Interviewer: The target is endodeoxyribonuclease RusA: MMEFSFTVPGVPVGKGRPRFVKATGRAYTPEKTASYESLIAYAASQAMRGAQPINAPIGIKVQAVFPIPASWTKKRKESAVWHTSKPDGDNILKALGDALNGIVWADDSQVARTSIAKVYGDVPGLHVFVEALGV

The starting nanobody, numbered sequentially, is: QVQLQESGGGLVQAGGSLRLSCAASGIIKNIEIMAWYRQTPGKQRERIAIINRDGNTFYVDSVKGRFTISRDDAKNTMYLQMNSLIPEDTAVYYCNLFEGEDGELQAFWGRGTQVTVSS

Computed backbone of the complex, before any changes:
């Protein structure tokens, strides 16, 4: 069974922002979203160490770590565990799925099992665990 | 800082070939990874090929066997050889690279070059 993990540094970014930018003119640019997806692809390509994409059903497990807001009270910071704000977990999974095509797998339809947890933590990042599922 | 310039795009008949180049200029210390993306109207940008510093390459299925990415670090230039072109390859092609040192990589993007494949 093949399994491995990798980390994407920085505050996690979700797919779907280009539509919000087009409709509202918000500060998130297409380049920022595309750059985050390219960073995911970079981290995954390094983790593959020259192996070809997995030709099997795949399970992934994701932990998205967000910075604790500096504006929060000390008490609130001390109890910060679960991240319940934007970006949504499904948008993070969509960005991850698109970014890993052709690197970890041929098509994200191969992903049969997914889980994601959004949490607060000291070091923002996306922690991804990948495993080929058995017979 | 780092500026990317794509070249080699244009109009080509189906079955034909094109070679895209992406030249990086400015203050360049270390290029860790380079990639080609493409975008058609109404769709999001898609990565089609990537080459890391060790020369390992990855391709999406739609271009595998037809496109070849390569890099020339002496010239800070990346190439995409595109063979057996089909109309579905029509898109704006963007180069992308990450430059920097361990833990401090920065992404750069080119302006894009149009490739049009006529039947």
């Amino acid at each position: 069974m093949m399994e491995f993990s990798f980390t994407v540094p920085g505050v996690p970014v979700g797919k779907g922002r280009p539509r919000f930018v087009k409709a509202t003119g918000r500060a998130y640019t297409p380049e920022k979203t595309a750059s985050y997806e390219s960073l995911i692809a970079y981290a995954a390509s390094q983790a593959m160490r020259g192996a070809q994409p997995i030709n099997a059903p795949i399970g992934i497990k994701v932990q998205a770590v967000f910075p604790i807001p500096a504006s929060w009270t000390k008490k609130r910071k001390e109890s910060a565990v679960w991240h319940t704000s934007k970006p949504d977990g499904d948008n993070i999974l969509k960005a991850l799925g698109d970014a890993l095509n052709g690197i970890v797998w041929a098509d994200d339809s191969q992903v049969a099992r997914t889980s994601i947890a959004k949490v607060y933590g000291d070091v923002p990042g996306l922690h991804v665990f990948v495993e080929a599922l058995g017979v | 800082q780092v500026q990317l310039q794509e070249s080699g795009g244009g109009l080509v008949q189906a079955g034909g070939s094109l070679r895209l180049s992406c030249a990086a200029s400015g203050i360049i210390k270390n290029i860790e990874i380079m990639a080609w993306y493409r975008q058609t109207p109404g769709k999001q940008r898609e990565r089609i090929a990537i080459i890391n510093r060790d020369g390992n390459t990855f391709y999406v299925d739609s271009v595998k066997g037809r496109f070849t990415i390569s890099r020339d670090d002496a010239k800070n230039t990346m190439y995409l050889q595109m063979n057996s072109l089909i109309p579905e390859d029509t898109a704006v092609y963007y180069c992308n690279l990450f430059e920097g040192e361990d833990g401090e990589l920065q992404a750069f993007w080119g302006r894009g070059t149009q490739v049009t494949v006529s039947s």

Designer: Every structure and effect on binding here is computed, not measured.

Interviewer: Does F58H+D102G in the binder weaken or strengthen binding?

Designer: F58, in CDR2, rests against target S45, M48 and I103; D102, in CDR3, has no lasting contact. Predicted binding is steady, so the starting design remains the current lead. Histidine keeps target I103 and hydrogen-bonds to S45, perhaps offsetting lost packing.

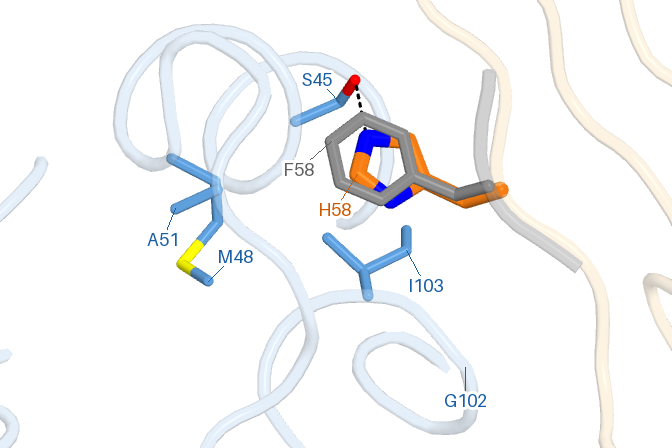
F58H near target S45, M48 and I103, with the old side chain gray, the new orange and target residues blue. The close-ups each come from a single predicted structure, whose polar contacts are dashed; the discussion ignores those that don't recur across predictions.

Interviewer: What would you anticipate from F58I+N96Q?

Designer: This changes the same phenylalanine, plus CDR3's N96, which grazes target S38. A decline is predicted. No reliable pose emerges to show why.

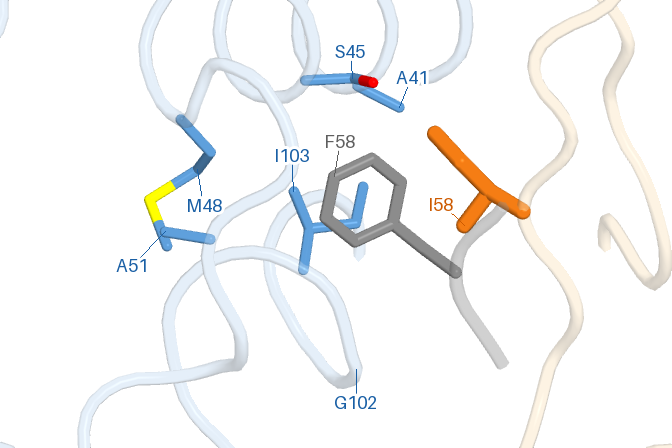
F58I near target S45, M48 and I103.

Interviewer: Explain what F98L+L105I does.

Designer: In CDR3, F98 lies against target S38 and L39, and L105 against target Y42. The pair greatly impairs modelled binding. The pose is uncertain, but this helical surface may be sensitive to side-chain shape.

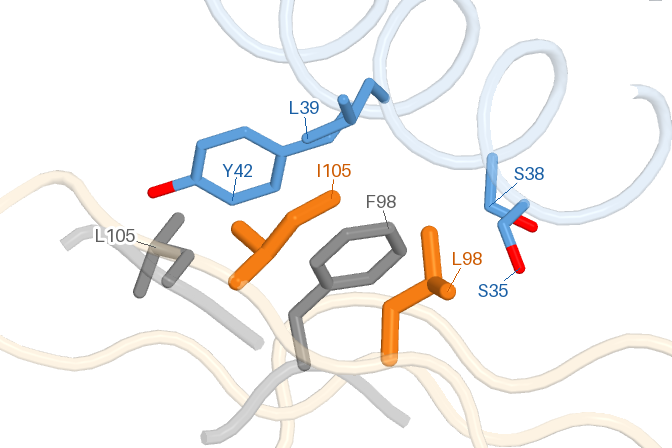
F98L+L105I near target S38, L39 and Y42.

Interviewer: Judge I33L+F58K: does binding drop?

Designer: I33, in CDR1, meets target Y42, while F58 covers the patch around target I103. Yes, predicted binding drops sharply, with no dependable pose. A charge may suit that greasy patch poorly, though either swap could be responsible.

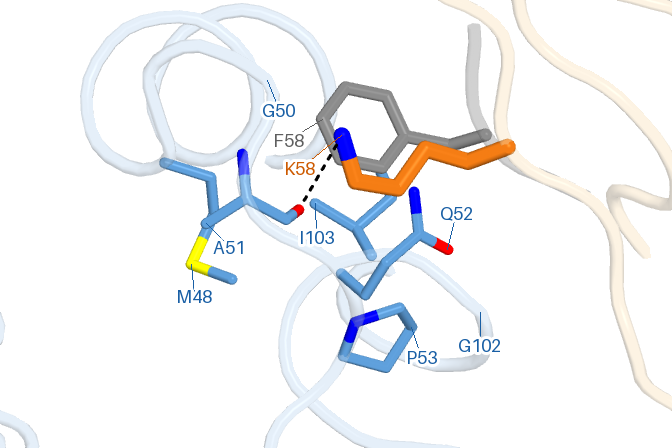
F58K near target M48 and I103.

Interviewer: Is binding stronger or weaker with N56S+L105F?

Designer: N56, in CDR2, touches target G50, and L105 touches target Y42. Much weaker, the prediction says. The binder cannot be placed confidently, leaving the cause open.

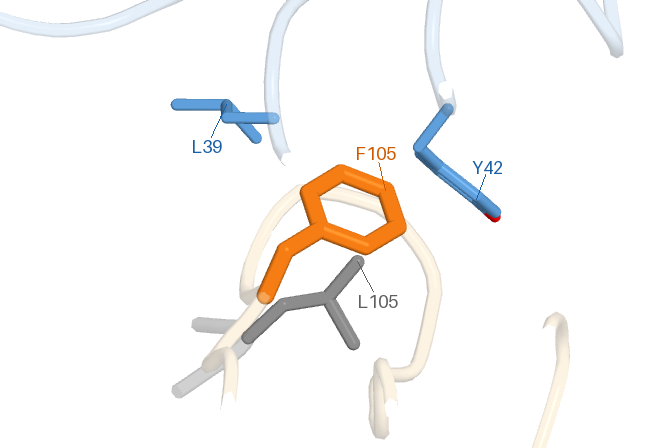
L105F near target L39 and Y42.

Interviewer: What would you expect from G100E?

Designer: G100, in CDR3, has no stable target contact. An improvement is predicted, making this the current lead. Glutamate finds no steady partner either, but binder N52 gains a hydrogen bond to the target's S45 backbone. Replacing flexible glycine may act indirectly by restraining the loop.

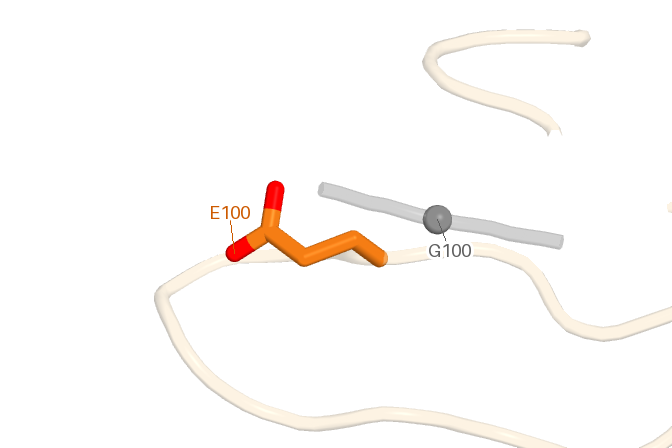
G100E, with no target residue close enough to draw.

Interviewer: What does F98V+L105Y do to binding?

Designer: In the current lead, both positions contact target L39 and Y42, and F98 also meets S38. The pair greatly enhances predicted binding and is carried forward. Valine keeps its position's partners, while tyrosine adds target P9 and A43. The pose shifts: binder E32 gains target Q46 and a hydrogen bond to S45, while binder R47 and I50 lose packing around target A41. Compact valine may let the helix settle differently, but neither swap is tested alone.

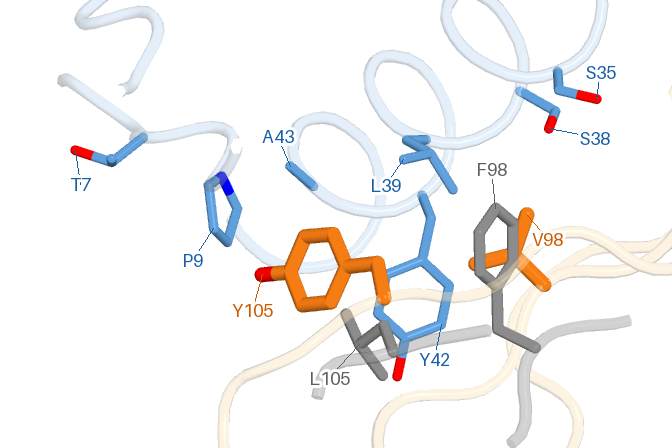
F98V+L105Y near target P9, S38, L39, Y42 and A43.

Interviewer: Does binding fall with F58W+N96T?

Designer: F58 now sits against target N101 and G102, and N96 still skims target S38. Yes, computed binding falls steeply. Tryptophan might be too bulky, but without a trustworthy pose that is a guess.

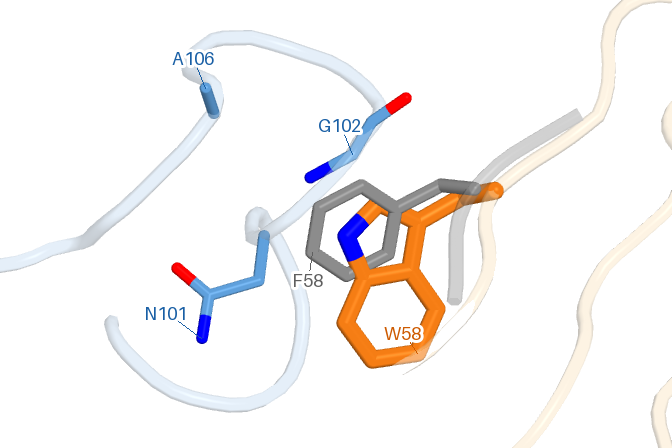
F58W near target N101, G102 and A106.

Interviewer: Does N52R+V98I strengthen or weaken binding?

Designer: N52, in CDR2, brushes target S45; V98 contacts target S38, L39 and Y42. The variant greatly weakens predicted binding. Arginine hydrogen-bonds to the target's A51 backbone and isoleucine keeps valine's partners, but binder E32 loses its packing against target S45. Extra bulk at either position may disturb the fit.

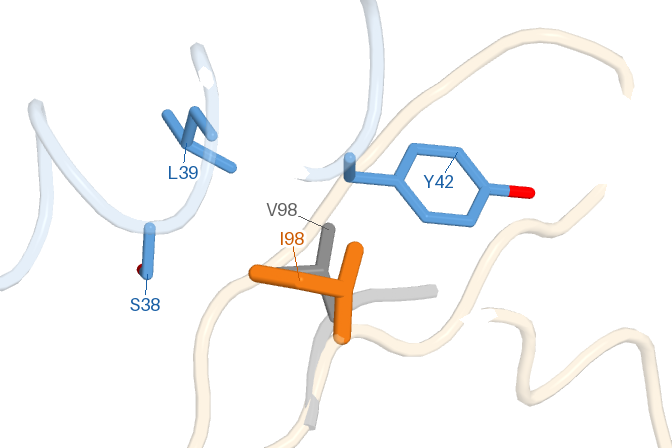
V98I near target S38, L39 and Y42.

Interviewer: What outcome would you anticipate for Q106S?

Designer: Q106, in CDR3, only grazes target L39. Modelled binding declines. Serine grazes it too, but binder R45 loses target A34, and binder N56 loses its hydrogen bond to target Q52. Glutamine may therefore support the pose indirectly.

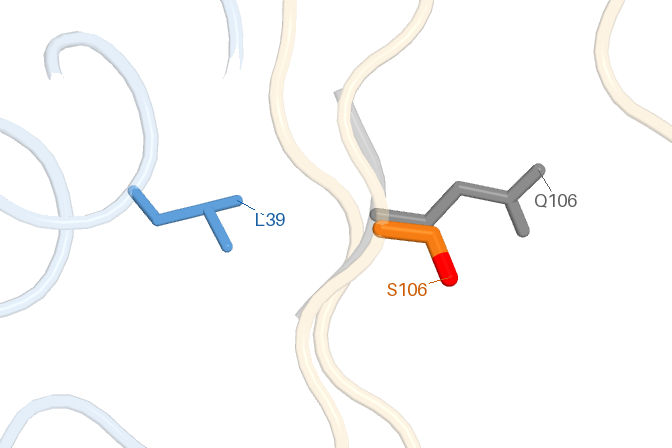
Q106S near target L39.

Interviewer: Explain the effect of D54E+E100K.

Designer: D54, in CDR2, lightly touches target G50, and E100 now leans on target Y42. The pair impairs predicted binding. E54 skims target Q46, while K100 has no lasting partner. Losing the tyrosine contact or reversing the charge could contribute.

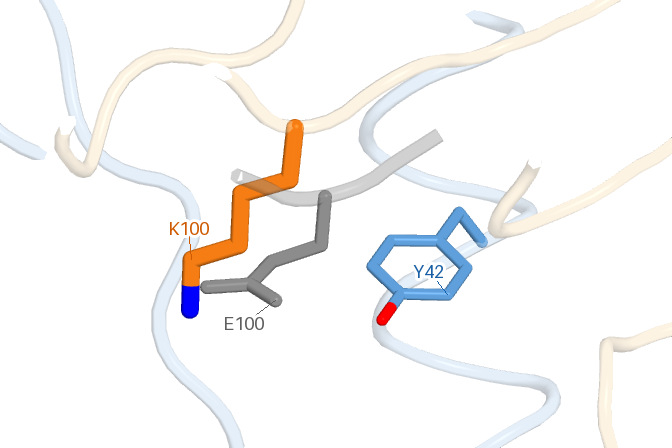
E100K near target Y42.

Interviewer: Judge D54S+Y105L: does binding drop?

Designer: D54 brushes target G50, and Y105 spans target P9, L39, Y42 and A43. No, predicted binding climbs, and this becomes the current lead. Leucine keeps those partners except A43. Serine still brushes target G50, whose backbone gains a hydrogen bond from binder N56. A small neutral residue may help CDR2 settle, though the swaps' contributions cannot be separated.

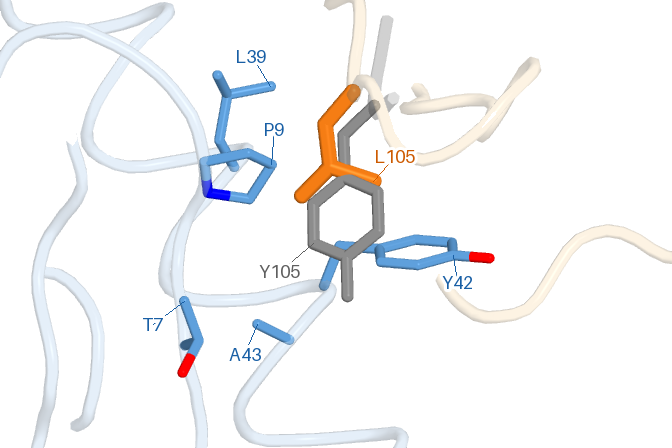
Y105L near target P9, L39, Y42 and A43.

Interviewer: Does E32K+R53T weaken or strengthen binding?

Designer: E32, in CDR1, contacts target Y42 and Q46 and hydrogen-bonds to S45; R53, in CDR2, has no steady partner. Computed binding weakens. Lysine retains only target Y42, and threonine grazes Q46. Binder R47 and I50 regain packing, but other contacts go, including the bond to target G50. Glutamate's ability to accept a hydrogen bond may matter here.

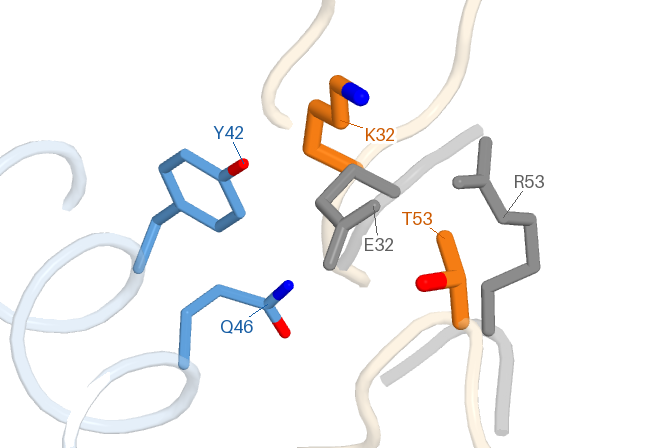
E32K+R53T near target Y42 and Q46, with the old binder laid onto the new pose.

Interviewer: What would you expect with N52I+F58H?

Designer: N52 skims target S45, and F58 lies against target N101 and G102. Essentially no change is predicted, so the current lead stays. Isoleucine reaches target I103, histidine keeps the ring's partners, and binder N56 moves its backbone bond from target G50 to A51. These look like even trades.

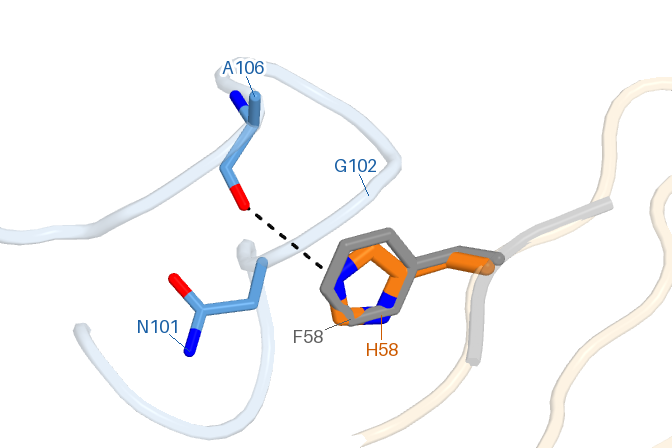
F58H near target N101, G102 and A106.

Interviewer: What does N56Y+E100D do?

Designer: N56 hydrogen-bonds to target G50 and Q52, and E100 rests on target Y42. Predicted binding is about unchanged, and neither swap is kept. Tyrosine packs against target Q52 and P53, aspartate adds a hydrogen bond to target Y42, and binder R47 gains one to the target's D98 backbone. The gains plausibly balance the lost bonds.

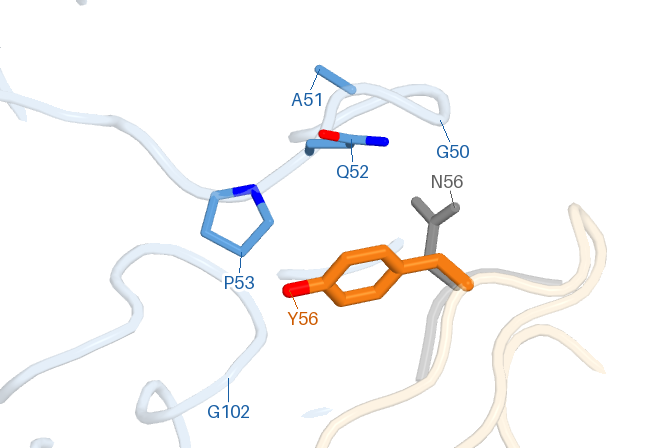
N56Y near target G50, Q52 and P53.

Interviewer: Which design comes out best overall?

Designer: The one carrying D54S+F98V+G100E, with leucine restored at 105. It has a confidently modelled interface and is predicted to bind far better than the start: QVQLQESGGGLVQAGGSLRLSCAASGIIKNIEIMAWYRQTPGKQRERIAIINRSGNTFYVDSVKGRFTISRDDAKNTMYLQMNSLIPEDTAVYYCNLVEEEDGELQAFWGRGTQVTVSS

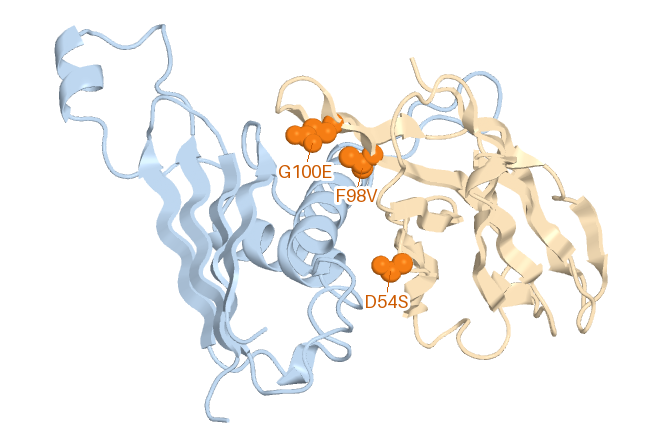
The final complex, with the target pale blue, the binder pale orange and side chains differing from the start as orange spheres.

Interviewer: What does this target want from a binder?

Designer: The predictions favor hydrophobic coverage of the target's helical face around L39 and Y42, using binder I33, compact valine at 98, and leucine or tyrosine at 105. They also favor glutamate at binder 32 to bond with target S45, an acidic residue at 100, glutamine at 106 and perhaps serine at 54. Binder 58 accepts phenylalanine or histidine, and 56 can offer hydrogen bonds or aromatic packing. The binder's framework residues Q44, R47 and W109, never varied, supply further hydrogen bonds.

The predictions disfavor serine at binder 106, and variants with lysine at 32, 58 or 100, arginine at 52, isoleucine or tryptophan at 58, leucine or isoleucine at 98, or isoleucine or phenylalanine at 105. Only G100E and Q106S appear alone, so the other preferences are inferences from paired swaps.